Designing a minibinder for ribosomal protein eS6

The target was small ribosomal subunit protein eS6 from Methanocaldococcus jannaschii.

Target sequence: MPTAKFVVADPKTGRCYQIEADNTPLVGKKIGEVFDGKIIGLEGYKLQIRGGTDSSGFPMRPDIHGSRKVRVLLSAPPGFKPKRKGERRRKTVRGNTIAPDIVQINVKVVEYGEKSIPELLGLEGGENQEQ

Starting binder sequence: DEEEEAKERLQRIMDALMFALFAAEDKDVEKAKEYIKKARDAWDDFLKHNGDYLAKERRDIFTSILNFLEKYDGSGTYDVMYYIQYIKNFLLNQ

A model of the two together, with the target as the first chain:
């Protein structure tokens, strides 16, 4: 089973946590939807889907529906050399819907459980990865 | 140890970039600029203490993208969202 890396942002502390978990329960859900944190080990929490990245490195866009890849025109930083001033380059992005190949999922805490995230992840014991 | 210190400094950059991304998505330009500044400060601290943890080419790309992000003024929000996520991939794939 491929896992996804969930990047869990806690706005109260300004910290993010990485949790590997199965993305299957989220397939078909869209950016903006809230889900029960229990499915990634954060019992009592509610989490909002904010975005993600597929296995090819292409980021999700909230304004594009579905799960398909789309080519968009974006400005480039200087290290990505536009050939003319103001020239935009085509970059690949994908739609706002979680698909099985979304391997990084960005989520934001919108409702807190009784235990802190470090406590639920066992980070207070010293052997687990810390923020 | 030095590897753990590097990882902690990279995590501070990740934290700042994630909240910058959320602020840009929410069209909160001032908060996005604040978090981009935090990411710059964390990157400068990383370069000072752990810079050789990354190859020079990767450091140059990262710095170039941060220079681009620091120009964010509320226009080009999708450019900023894209390149924040591009930088994050370097951090998660280290």
């Amino acid at each position: 089973m491929p896992t996804a890396k969930f990047v869990v942002a806690d706005p109260k502390t300004g910290r993010c946590y990485q949790i590997e978990a199965d993305n299957t329960p989220l397939v078909g859900k869209k950016i903006g939807e809230v889900f029960d944190g229990k499915i990634i080990g954060l019992e009592g929490y509610k989490l909002q889907i904010r975005g993600g990245t597929d296995s090819s490195g292409f980021p999700m866009r909230p304004d594009i529906h579905g799960s398909r890849k789309v080519r968009v025109l974006l400005s480039a930083p200087p290290g990505f050399k536009p050939k003319r001033k103001g020239e935009r380059r085509r970059k690949t992005v994908r739609g706002n819907t979680i698909a099985p190949d979304i391997v990084q999922i960005n989520v934001k805490v919108v409702e807190y459980g009784e235990k802190s995230i470090p406590e639920l992840l066992g980070l207070e014991g010293g052997e687990n990865q810390e923020q | 140890d030095e590897e753990e210190e590097a990882k902690e400094r990279l995590q501070r950059i990740m934290d700042a970039l994630m909240f910058a991304l959320f602020a840009a998505e929410d069209k909160d330009v001032e908060k996005a600029k604040e978090y981009i500044k935090k990411a710059r400060d964390a990157w400068d601290d990383f370069l000072k203490h752990n810079g050789d943890y990354l190859a020079k080419e990767r450091r140059d790309i990262f710095t170039s993208i941060l220079n681009f992000l620091e120009k964010y003024d509320g226009s080009g929000t999708y450019d900023v969202m894209y390149y924040i996520q591009y930088i994050k991939n370097f951090l998660l794939n280290q």

Nothing here was measured experimentally; the structures and binding effects are all computational predictions.

1. The first variant, E25D with F68Y, left predicted binding about the same. The shorter D25, on binder helix 1, kept the salt bridge to the target's R50, suggesting that either acid could supply the charge. On helix 3, the ring at 68 shifted from target S75 and P77 to P77 and P78. The starting sequence remained the working design.

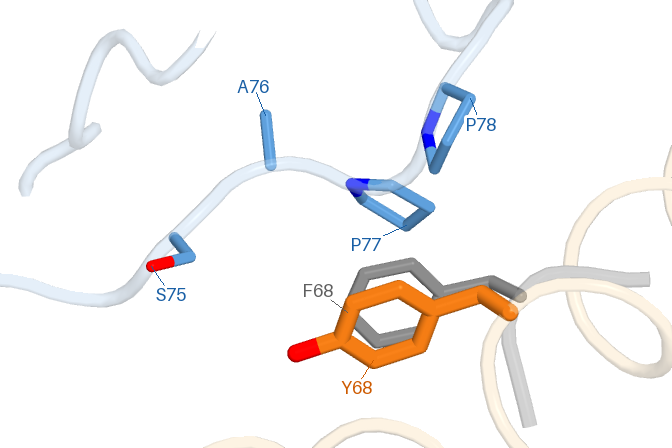
F68Y beside target S75, P77 and P78, with the old side chain gray, the new one orange and target residues blue. Only one of the repeated predictions is pictured each time, with dashes for its possible hydrogen bonds; the discussion ignores those that don't recur across predictions.

2. M18F with N89E was disfavored by the calculation and dropped. On helix 1, F18 met the same target residues as methionine, V7, C16 and N106, so its bulk found no new partner. On helix 4, N89 had grazed target T53, G57 and Q104, whereas E89 grazed only G57. Binder D15 and D79 also each lost a hydrogen bond, which may have contributed.

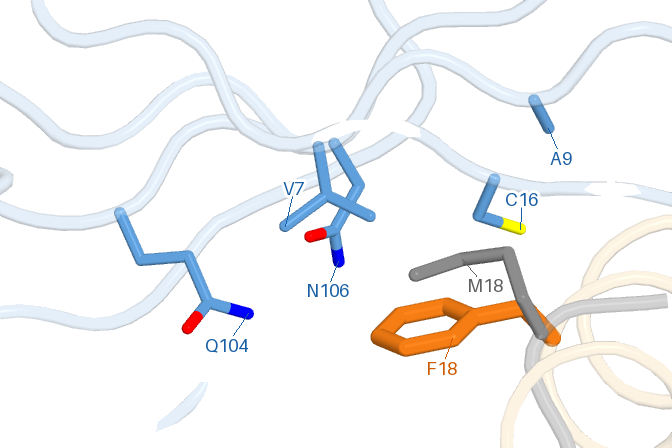
M18F among target V7, A9, C16 and N106.

3. Combining F68W and D79Y gave a poorer predicted binder, so neither was kept. W68 lay against target P77 and P78, much as tyrosine had. On helix 4, D79 had hydrogen-bonded to both the backbone and side chain of target S75, while Y79 only rested on neighboring L74. Losing those bonds was a plausible cause, though the tryptophan could have shared the blame.

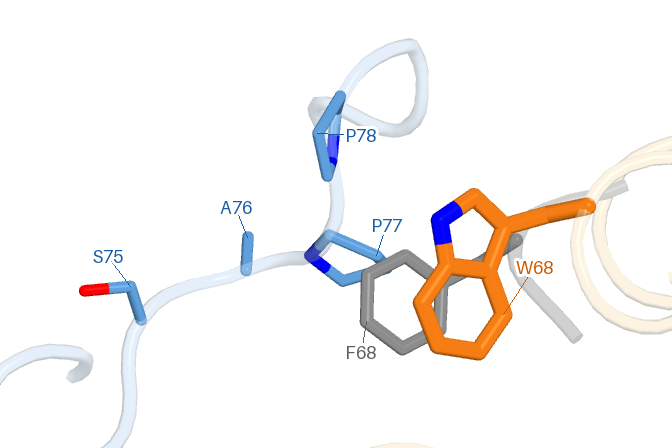
F68W along the target stretch from S75 to P78.

4. The calculation slightly favored L21F with N89F, and this became the working design. Where asparagine had only brushed target T53, G57 and Q104, F89 settled against them, probably because a broad ring could cover more of that uncharged patch. F21, on helix 1, made just glancing contact with target R50 and N106. The contacts pointed toward F89, but the substitutions were not tested apart.

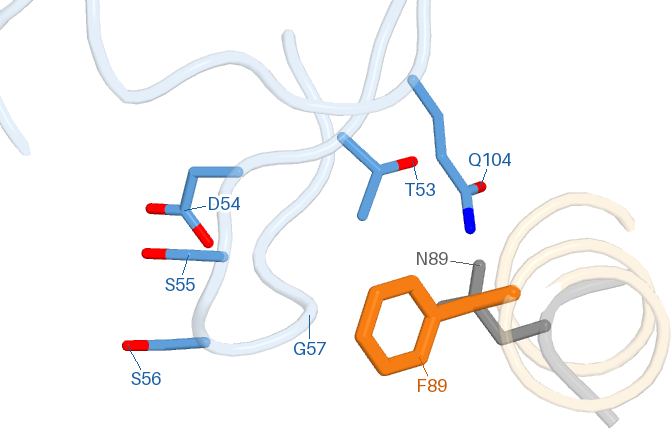
N89F beside target T53, G57 and Q104.

5. Y78N and Y86V, both on helix 4, made little difference to the prediction and were not adopted. Y78 had spanned target R61, P62 and D63, while N78 reached only R61. V86 gave up a faint contact with target F80. Neither ring seemed essential, although new contacts from binder S64, I65 and Y83 to target P78 may have compensated.

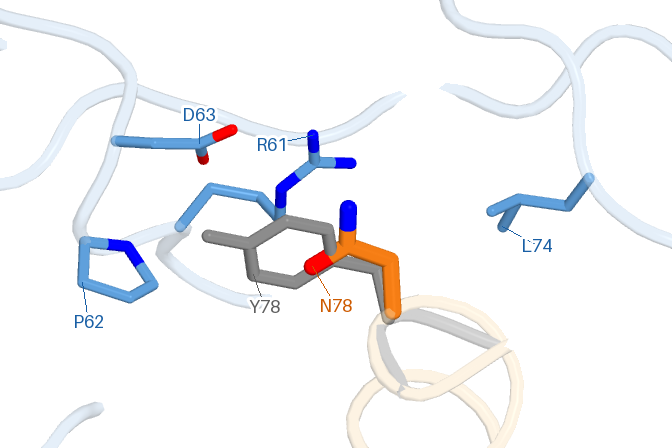
Y78N next to target R61, P62 and D63.

6. F89K with L92A was neither favored nor disfavored by the calculation, and the working design stood. Lysine replaced the ring's packing with a hydrogen bond to the backbone of target G57, perhaps another way to hold the same patch. Near the end of helix 4, A92 lost leucine's contacts with target Q18 and Q104 and its backbone hydrogen bond to K5.

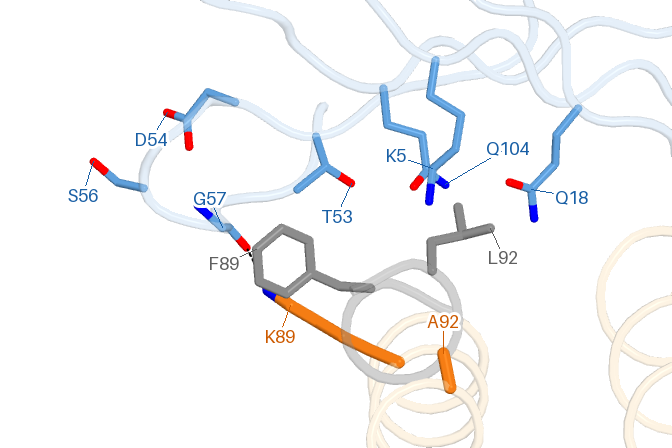
F89K and L92A with target K5, Q18, T53, G57 and Q104.

7. The variant carrying F22Y and D26Q was a poorer predicted binder and was set aside. Both sites lay on helix 1, facing target R50. Y22 still touched target A9 and R50 but lost its packing against K108 and its backbone hydrogen bond to R50. Neutral Q26 could not replace aspartate's salt bridge to that arginine. A looser hold on R50, through either substitution, was a likely explanation.

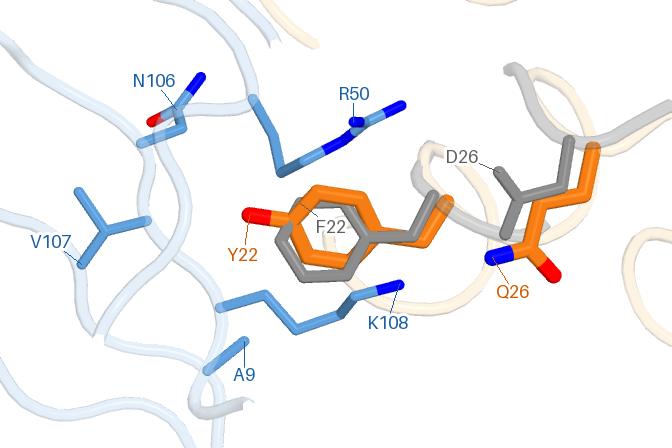
F22Y and D26Q near target A9, R50 and K108.

8. F19W with F89N was disfavored in the calculation and discarded. On helix 1, W19 kept the contacts with target A9, D10, P11 and G14, adding K108 and a hydrogen bond to the G14 backbone. N89, however, barely reached the patch that phenylalanine had covered. That loss may have outweighed the gains, or tryptophan may have fitted less well than its contacts suggested.

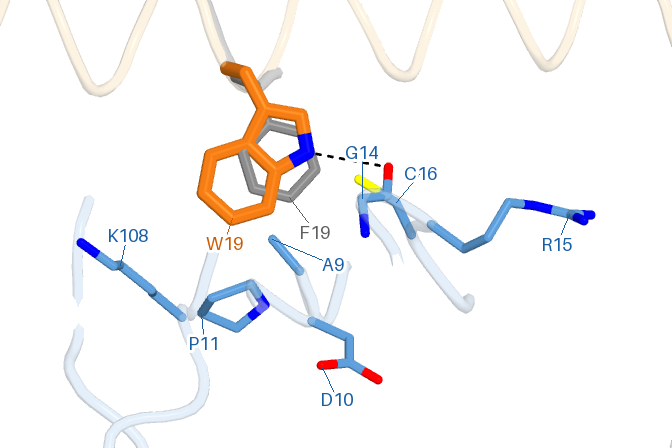
F19W beside target A9, D10, P11, G14 and K108.

9. Pairing M14L with F89G produced a poorer predicted binder, leaving the working design unchanged. M14, on helix 1, had leaned on target Q18, which the shorter, branched leucine hardly reached. Glycine, with no side chain, made no lasting contact with target T53, G57 or Q104. Both substitutions removed packing, so either could have been responsible.

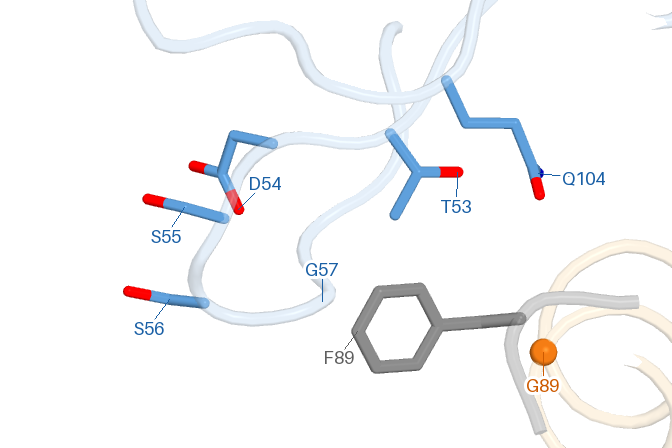
F89G opposite target T53, G57 and Q104.

10. S64W with D79G came out about level in the calculation and was not carried forward. On helix 3, W64 kept a hydrogen bond to the backbone of target P78 and spread across P77 through F80. G79 lost aspartate's close contact with target L74 and S75, including the bond to the S75 backbone. A gain at one site may have offset a loss at the other.

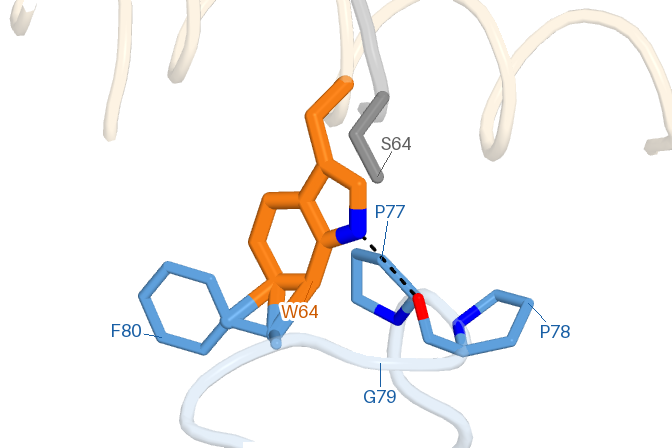
S64W alongside target P77, P78, G79 and F80.

11. F22L with L92A yielded a slightly better predicted binder, which became the working design. L22 let go of target A9 but, unlike tyrosine, kept both the K108 contact and the backbone hydrogen bond to R50. Binder M18 now reached target A9, and binder F21 rested on target R50, so the smaller residue may have let its neighbors settle in. A92 shed contacts with target Q18 and Q104 but this time retained the backbone bond to K5.

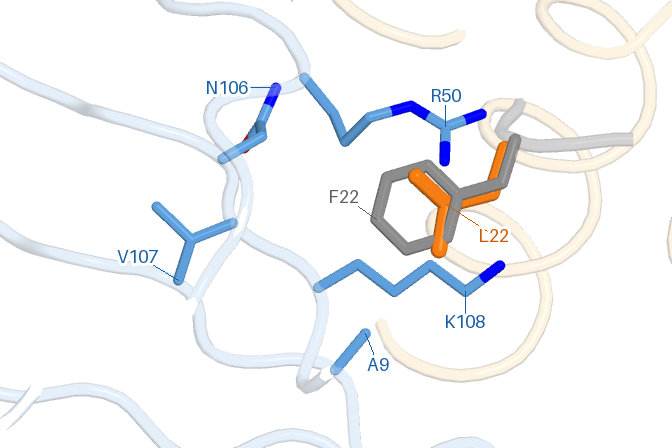
F22L among target A9, R50 and K108.

12. The calculation disfavored Q85D with F89N, and both were dropped. On helix 4, D85 touched target P59 as glutamine had, but brought in a charge without forming a salt bridge. N89 surrendered the ring's packing against target T53, G57, V103 and Q104. This echoed variant 8 and supported a role for F89, though a cost from D85 could not be excluded.

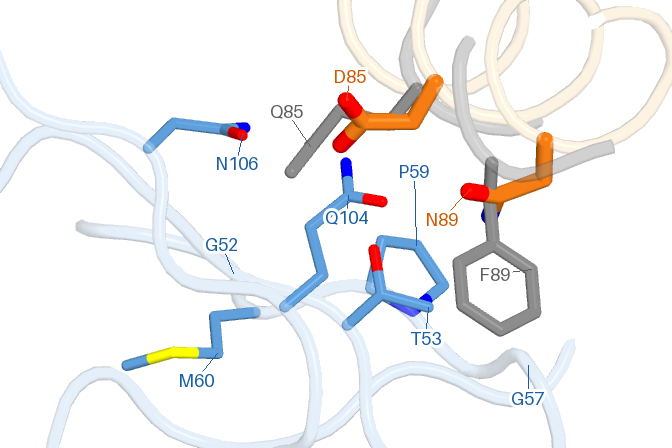
F89N and Q85D with target T53, G57, P59 and Q104.

13. G76L with K88L was favored by the calculation and became the working design. L76, in a binder loop, brushed target S75 where glycine had made no lasting contact. On helix 4, L88 exchanged lysine's hydrogen bond to target N106 for light contact with Q104 and N106. Elsewhere, binder Q11 gained a hydrogen bond to the target's C16 backbone, and binder M14 met target V7 and Q18. The leucines' own contacts did not explain the result, although removing a charge from the interface may have helped.

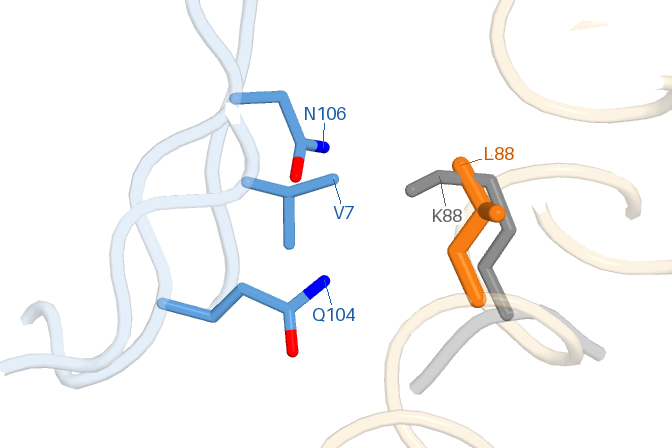
K88L near target V7, Q104 and N106.

14. With L76T and Y78W, predicted binding was essentially unchanged, and neither was kept. T76 lost the light touch on target S75, while W78 covered target R61, P62 and D63 just as tyrosine had. Together with variant 5, this suggested that position 78 tolerated side chains of quite different sizes.

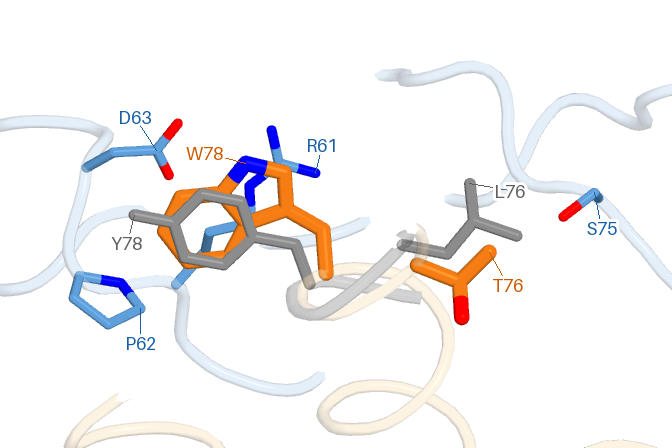
Y78W and L76T with target R61, P62, D63 and S75.

The best design overall was variant 13, a far better predicted binder than the start, with a confidently modelled interface. It carried L21F, F22L, G76L, K88L, N89F and L92A.

Final binder sequence: DEEEEAKERLQRIMDALMFAFLAAEDKDVEKAKEYIKKARDAWDDFLKHNGDYLAKERRDIFTSILNFLEKYDGSLTYDVMYYIQYILFFLANQ

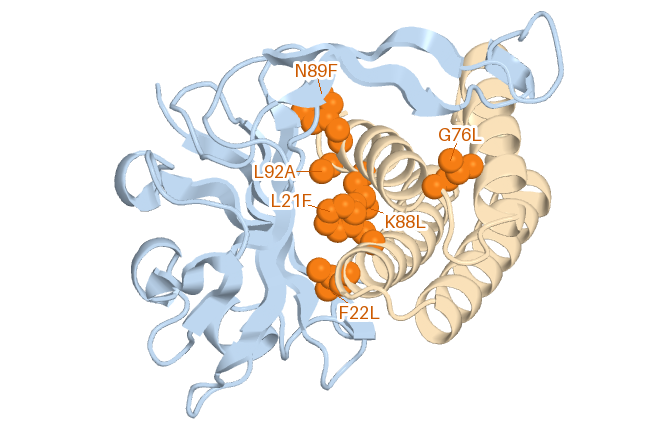
The final complex, with the target pale blue, the binder pale orange and side chains that differ from the start as orange spheres.

The predictions favored a binder that held this target mainly through helices 1 and 4. On helix 1, nonpolar M14, M18 and F19 covered the target surface around V7, A9, P11, C16 and Q18, while binder Q11 and D15 hydrogen-bonded to the target's C16 backbone. Target R50 was best served by hydrophobic side chains at binder positions 21 and 22, together with acids at 25 and 26.

On helix 4, the calculations favored phenylalanine at 89 against target T53, G57, V103 and Q104, although lysine held level in one pairing. Binder D79 and Y83 supplied hydrogen bonds to target S75, and binder Y82 lay against target P59, L74, K91 and V93. Leucines at 76 and 88 were favored as a pair, while positions 78 and 92 accepted smaller residues.

The predictions argued against asparagine or glycine in place of F89, against tyrosine at 22 combined with a neutral 26, and against bulkier aromatics at 18, 19 and 79. Each of those substitutions came with a partner, so the cautions about single positions remain inferences.